# Side-chain changes in a minibinder against a BrnT family toxin

The target is a BrnT family toxin from Enterobacterales: MDICYDPDKDVKNRRKHGYSLADSALLDWDEMVVYEDNRQPFDEIRLIGLTYGLARLGNRIFSVCFTEHEEVYRIISLRLATRKEIQRYAET

The starting design is an 86-residue minibinder: SEERREATRLLRSLLAKIFAILGAGADDPANQKRARKTAIAAKSLILLSPDAALRAKVSKHIEEQEKKGKTPTQIMLEFLEQNFGQ

Folding the sequences together gives this model.
């Protein structure tokens, strides 16, 4: 599994949420709850993943927005999950 | 506040859920996985709390119990029972 991201989005994500998009490498992708992000136009399918962040991420539940193409994940945003998202993760 | 009461109710429901999952077969790997997910959700919810004392308490508890080799499920079940189990 490979990840990539737009450096400009990485700067914005760090400013807005306090996490680098590179921190997504520390997510537990195997235990992730994934669903489509239906808020977006139809040019590409965006996915929302809910899972915990390992190591320095503190084993907390994160929300990652990403696209997948040929097992490369392009990370769009990364932040702590909201209360409702934590509930969704726990119920799944 | 209403938000704090809602968070407390959710945490108590997660505690009850961990007990129910483990009561269905604590040695079953699938149940261990479900209980671990529920425990991590509870930890994440507490760390979102505006209550700084509660956040510090859970963080210290986790640090101490991890040194003893306890699993996330054991750690959070104990914390939730002590702080939200009545």
């Amino acid at each position: 599994m490979d990840i990539c991201y737009d450096p400009d989005k990485d700067v914005k994500n760090r400013r807005k949420h306090g996490y680098s998009l590179a921190d997504s490498a520390l997510l537990d992708w195997d235990e992730m709850v994934v669903y489509e992000d239906n808020r977006q136009p139809f040019d590409e399918i965006r996915l929302i993943g809910l899972t915990y962040g390992l190591a320095r991420l503190g084993n907390r539940i994160f929300s990652v927005c990403f696209t997948e193409h040929e097992e490369v994940y392009r990370i769009i945003s990364l932040r702590l999950a909201t209360r409702k998202e934590i509930q969704r993760y726990a119920e799944t | 506040s209403e938000e704090r009461r809602e968070a407390t109710r959710l945490l108590r429901s997660l505690l009850a859920k961990i007990f129910a999952i483990l009561g269905a077969g604590a040695d079953d790997p699938a149940n261990q996985k479900r209980a671990r997910k529920t425990a991590i959700a509870a930890k994440s919810l507490i760390l979102l709390s505006p209550d700084a004392a509660l956040r510090a308490k859970v963080s210290k508890h986790i640090e101490e119990q991890e040194k003893k080799g306890k699993t996330p499920t054991q750690i959070m079940l104990e914390f939730l029972e002590q702080n939200f189990g009545q």

All structures described here are predicted, and every shift in binding is a computational judgement of those structures, not a measurement.

## Helices 1 and 2 and the target's C-terminal region

The first candidate carries K37I in binder helix 2, where K37 lies against target Y89 and hydrogen-bonds to the backbone of T92. Predicted affinity falls. I37 cannot be placed reliably, so any explanation is tentative, but a branched hydrocarbon side chain cannot donate that hydrogen bond. The starting design remains the parent, the best design so far and the basis of the next change.

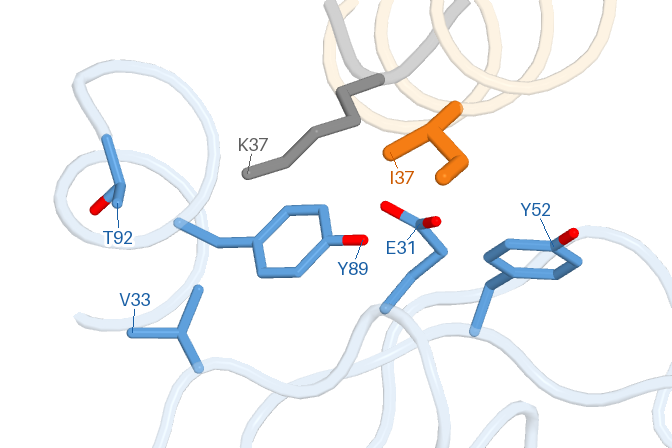
K37I near target E31, V33, Y52, Y89 and T92, with the old side chain in gray, the new one in orange and target residues in blue. Dashes in these pictures mark polar contacts in a single prediction; some don't hold up in repeat predictions, and the text doesn't count them.

Further along helix 2, L45Y puts a phenol ring in place of a side chain resting on target R83. Predicted binding is essentially unchanged, and the parent stays. Y45 touches target R83 and I86 and forms a backbone hydrogen bond to R83, but binder S44 loses its hydrogen bond to target I61, so gains and losses may cancel.

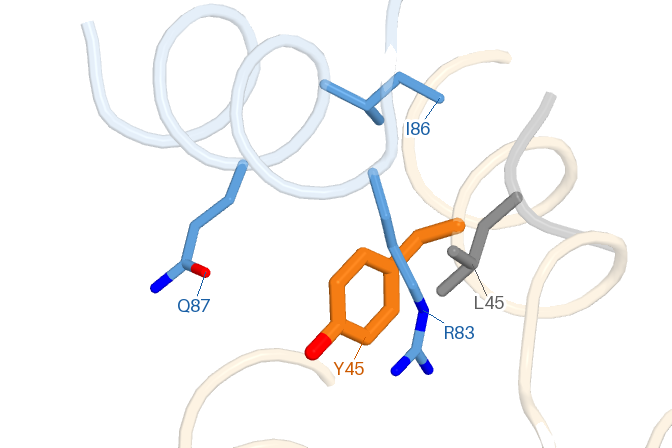
L45Y beside target R83, I86 and Q87.

In helix 1, L10V shortens a residue that contacts target R83 and Q87. The change is predicted to diminish binding and is dropped. V10 reaches only Q87, and probably covers too little of the target helix.

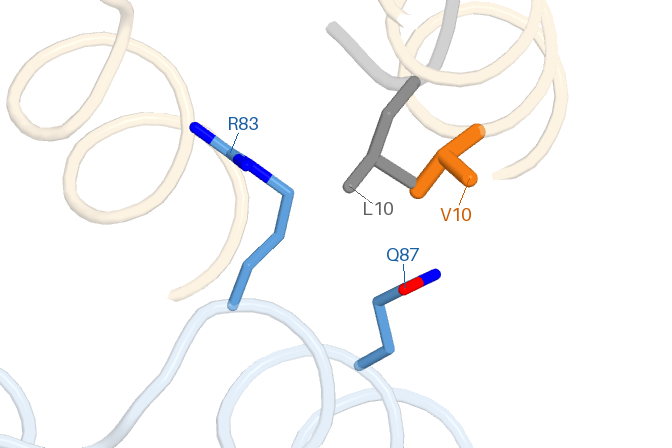
L10V with target R83 and Q87.

L45M gives the binder a flexible, unbranched side chain where L45 meets target R83. Predicted affinity falls relative to the parent. M45 keeps R83 and adds target I86, so the contacts do not account for the decline.

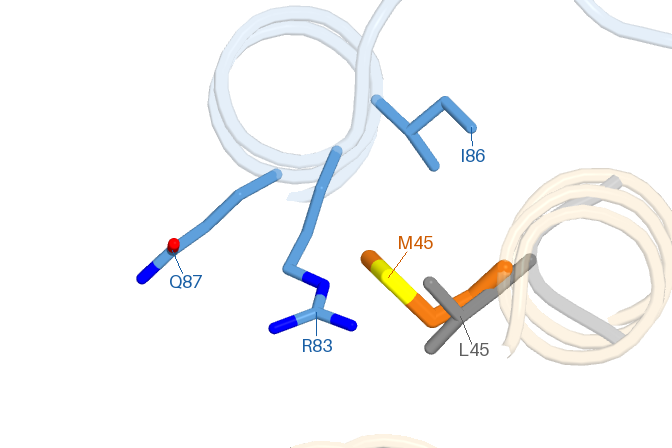
L45M facing target R83, I86 and Q87.

A41Y greatly enlarges a helix 2 residue that only grazes target I61, I86, Y89 and A90. This candidate is predicted to diminish binding severely. No dependable placement emerges for Y41; plausibly, the ring is too large for the space among these residues.

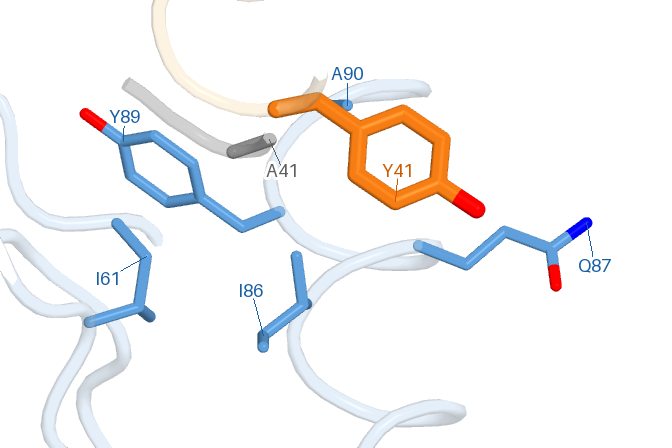
A41Y among target I61, I86, Q87, Y89 and A90.

L10F introduces an aromatic ring where binder L10 lies on target R83 and Q87. Predicted affinity rises, and the candidate becomes the parent. F10 rests against target Q87 and E91. Since both V10 and F10 give up R83, their opposite outcomes suggest that the amount of nonpolar surface matters more than that particular contact.

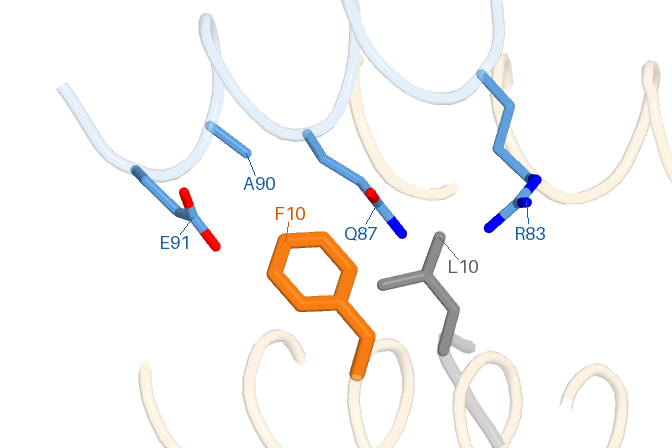
L10F alongside target R83, Q87, A90 and E91.

In this parent, binder L45 touches target R83 and I86, and the next change is L45F. It is predicted to boost binding and is carried forward. F45 spans target R83, I86 and Q87, with a backbone hydrogen bond to R83. Elsewhere, binder K33 and K37 gain salt bridges to target D28 and E31, respectively, while binder L48 leaves I86. A ring without the hydroxyl of Y45 may suit this patch, although the two were tried in different parents and the distant salt bridges could also contribute.

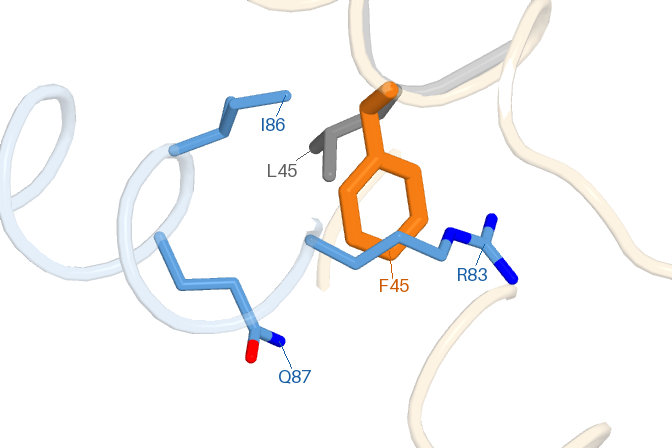
L45F with target R83, I86 and Q87.

## Around target N59, I61 and R83

P72V alters a residue in binder helix 4 that has no persistent contact with the target. Predicted affinity rises, so V72 joins the parent. Both V72 and binder K43 now lean on target N59. The benefit may come from fuller coverage of this target loop, or from freeing the binder backbone from the ring of P72.

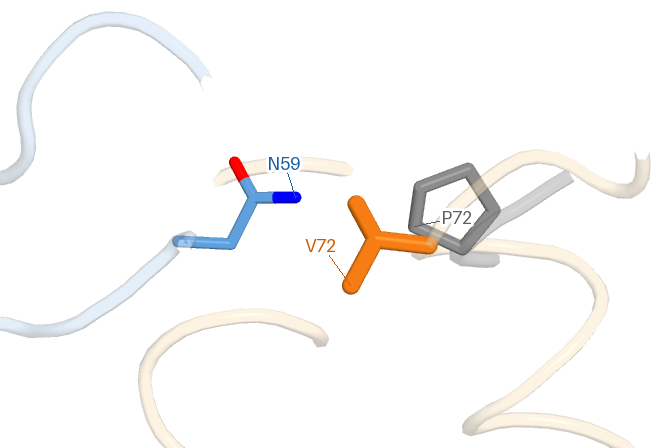
P72V and target N59.

L48F adds bulk in helix 2, where L48 sits against target T82 and R83. A steep fall in predicted affinity follows. F48 contacts target L80, R83 and I86, while binder K37, L47 and V72 lose their respective contacts with target Y52, R60 and N59. Such scattered losses suggest that accommodating the ring shifts the whole binder.

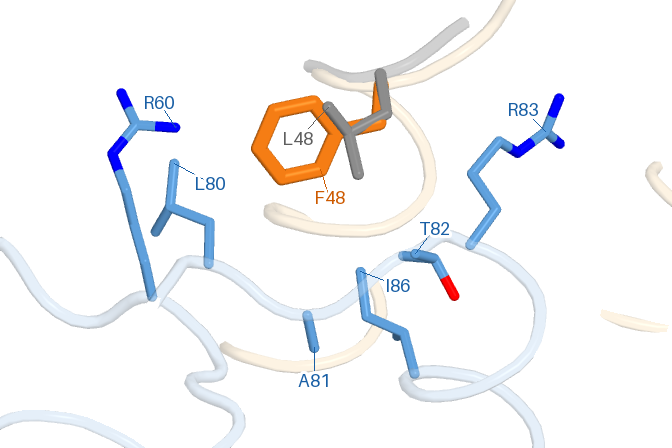
L48F amid target R60, L80, A81, T82, R83 and I86.

A41I places a branched aliphatic side chain where binder A41 just brushes target I61, I86 and A90. The change is predicted to boost binding and is retained. I41 packs against target I61, Y89 and A90. Binder R36 also engages target Y52, G53 and N59, although binder K17 loses its hydrogen bond to the A90 backbone. Taken with A41Y, this points to a hydrophobic hollow with room for a medium-sized side chain.

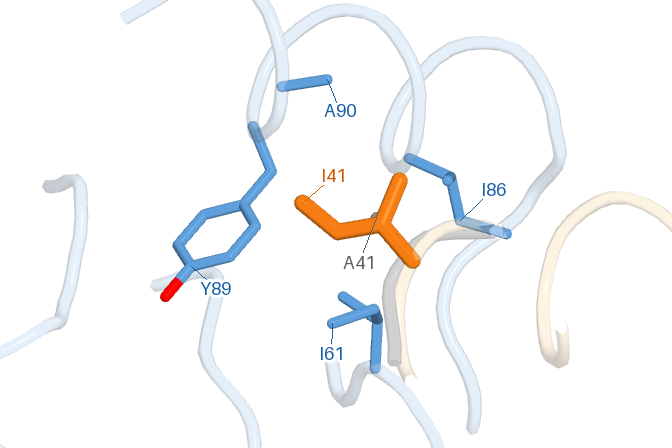
A41I among target I61, I86, Y89 and A90.

## The flanks of helix 2

Binder R36 now lies on target Y52 and hydrogen-bonds to N59 and the backbone of G53; R36V replaces it with a short nonpolar residue. Predicted affinity holds about level, and the parent keeps R36. V36 merely skims target L54. The R36 hydrogen bonds therefore seem to add little, perhaps because water can satisfy the same groups.

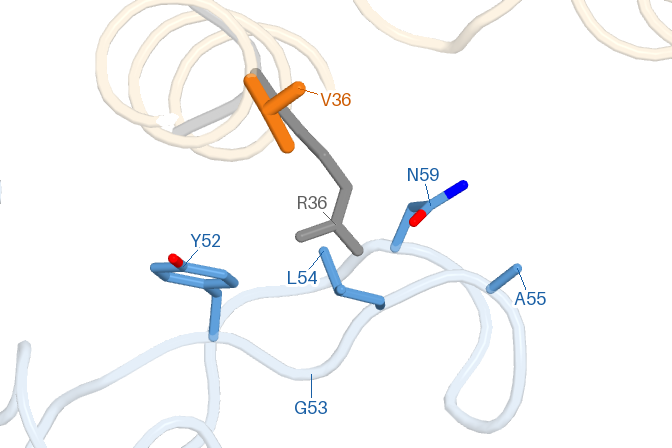
R36V near target Y52, G53, L54, A55 and N59.

T38H changes a helix 2 residue with no lasting target contact. The predicted effect on binding is negligible, and the change is not kept. H38 likewise finds no steady partner, presumably because the position lies outside the interface.

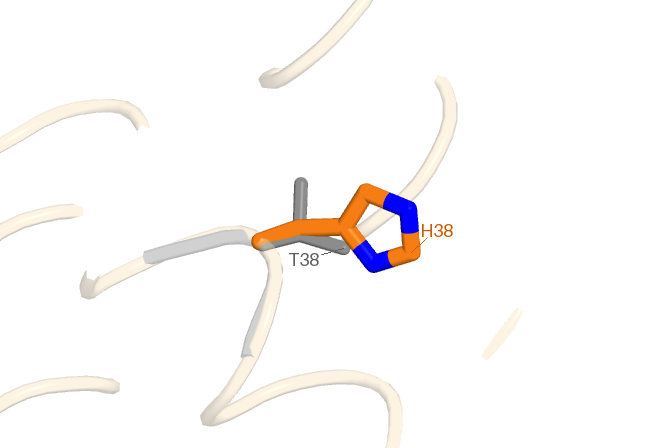
T38H, with no target residue close enough to be drawn.

L47M lengthens a binder side chain that rests on target R60. Candidate and parent are predicted to bind about equally, so L47 stays. M47 preserves the contact, and binder K33 gains a salt bridge to target E31. Either nonpolar residue appears adequate against R60.

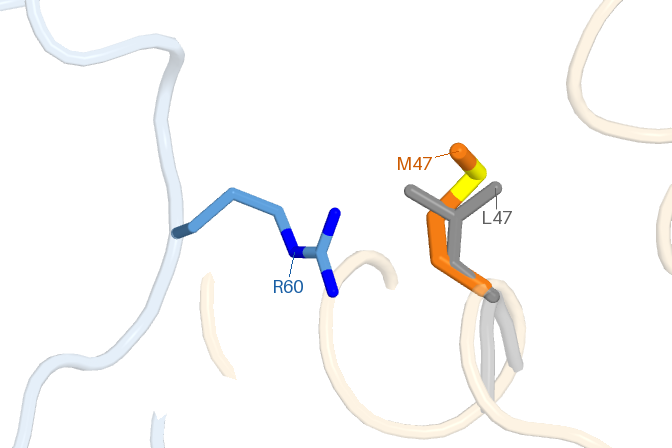
L47M next to target R60.

## The binding face of helix 2 and the adjoining loop

I40P replaces a binder residue that packs against target Y52, N59, R60 and I61. Predicted affinity falls sharply. P40 retains only Y52 and N59; binder K33 also loses its salt bridge to target D28, and binder R36 leaves Y52. Beyond the lost packing, P40 lacks a backbone amide hydrogen and may distort the helix.

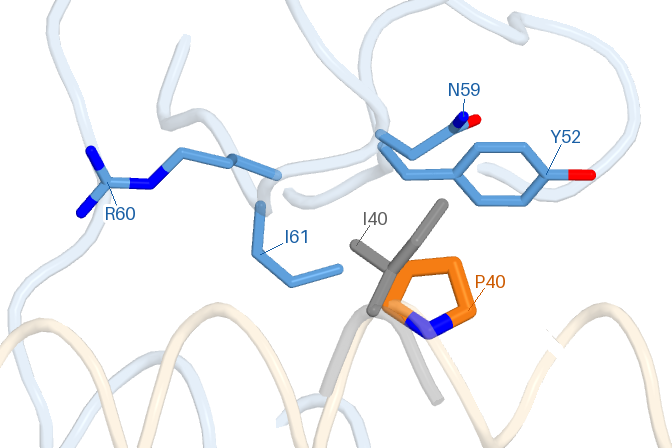
I40P with target Y52, N59, R60 and I61.

I40E brings a negative charge to the same cluster of target residues. The change is predicted to diminish binding greatly. E40 touches target Y52 and N59 but neither I61 nor R60, despite the latter's opposite charge. Because this residue type is normally comfortable in helices, lost hydrophobic packing is the likelier cause.

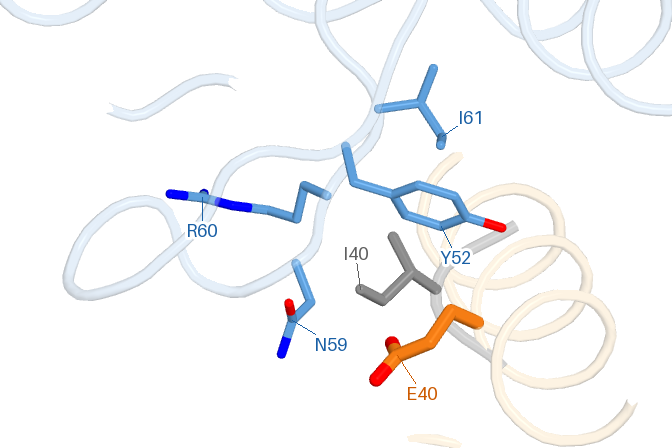
I40E facing target Y52, N59, R60 and I61.

K37W installs an indole ring where the parent's K37 forms a salt bridge with target E31 and lies along Y52 and Y89. Predicted affinity falls far below the parent's. W37 touches E31 and Y52, but the salt bridge and Y89 contact are gone, as is the bridge between binder K33 and target D28. Together with K37I, this suggests that the site prefers a slender chain with a charged, hydrogen-bonding tip.

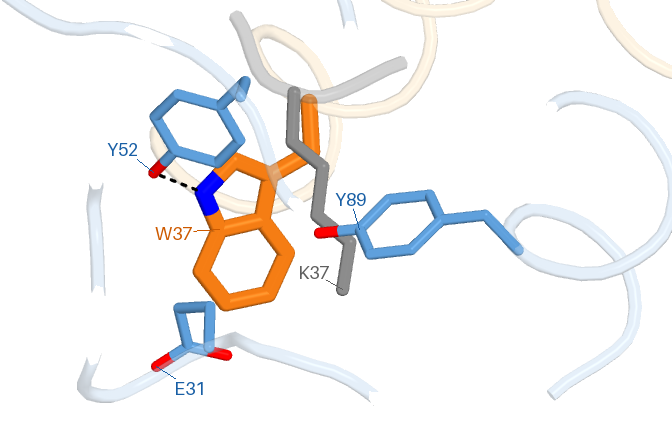
K37W beside target E31, Y52 and Y89.

F45L restores the starting residue where binder F45 covers target R83, I86 and Q87 and makes a backbone hydrogen bond to R83. Predicted binding scarcely moves, and F45 remains in the parent. L45 contacts only I86, and binder F10 loses Q87. The contacts do not explain why the reversal is neutral when L45F helped earlier; the ring may matter less once I41 and V72 are present.

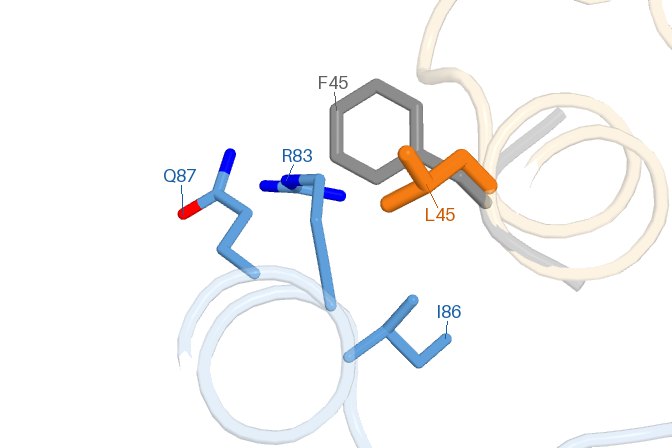
F45L against target R83, I86 and Q87.

In the binder loop after helix 2, P50I changes a residue in glancing contact with target R83. No appreciable shift in affinity is predicted, so the parent stands. I50 is just as loosely associated with R83, and is probably too peripheral to add useful packing.

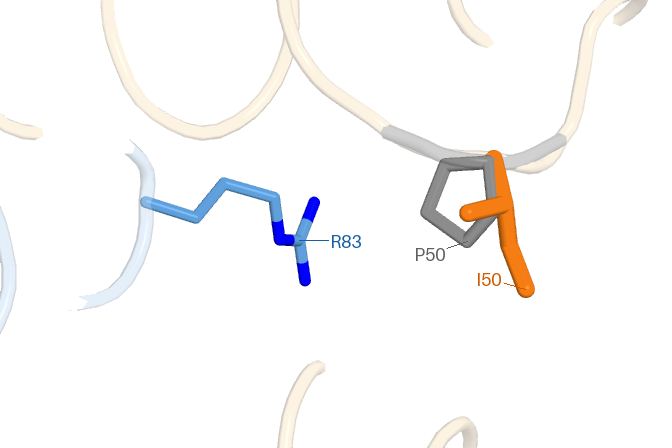
P50I near target R83.

I40H sets a polar ring where binder I40 meets target Y52, N59, R60 and I61. Predicted affinity falls, though less steeply than with P40 or E40. H40 also keeps only Y52 and N59, and new bonds from binder K37 to target D28 and Y52 apparently fail to compensate. Every replacement tried here loses R60 and I61 and loosens binder K33 and R36, suggesting that I40 helps seat the helix.

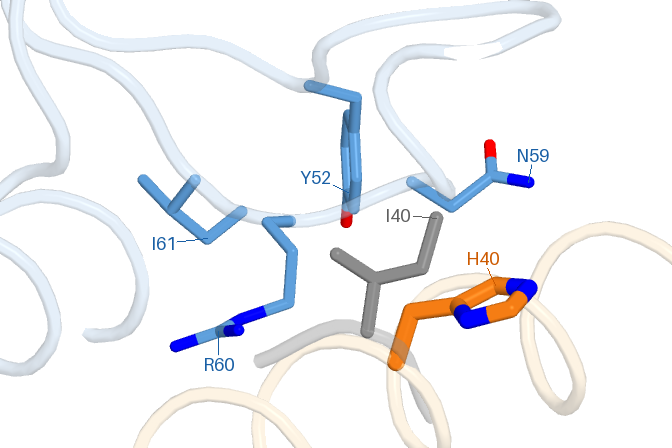
I40H among target Y52, N59, R60 and I61.

## The interface as a whole

The best design combines L10F, A41I, L45F and P72V. Its interface is modelled with confidence, and its predicted affinity is far above that of the starting design.

Its sequence is: SEERREATRFLRSLLAKIFAILGAGADDPANQKRARKTAIIAKSFILLSPDAALRAKVSKHIEEQEKKGKTVTQIMLEFLEQNFGQ

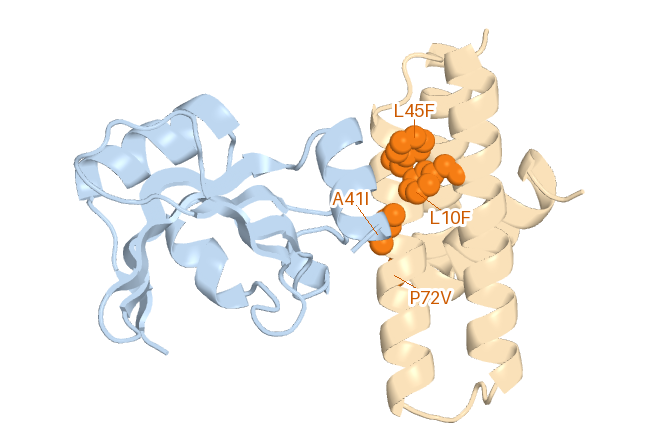
The final complex, with the target in pale blue, the binder in pale orange and the side chains that differ from the start as orange spheres.

The predictions favor a binder whose helix 2 presents closely fitted aliphatic side chains: I40 against target Y52 and N59 to I61, I41 between target I61, Y89 and A90, and L48 on target T82 and R83. They also favor a long, positively charged residue at binder position 37, next to target E31. Binder K33 pairs with target D28, and binder K43 and S44 hydrogen-bond to the target backbone at G58 and I61, although no candidate tests these positions directly.

Around this core, predicted binding benefits from binder F10 on the target's C-terminal helix and V72 against target N59, while the advantage of binder F45 depends on the parent. Binder positions 36, 38, 47 and 50 are indifferent to the single change tried at each. The predictions disfavor aromatic bulk as in Y41 or F48, a polar, charged or helix-breaking residue at 40, a hydrophobic replacement for K37, a shorter side chain at 10, and M45.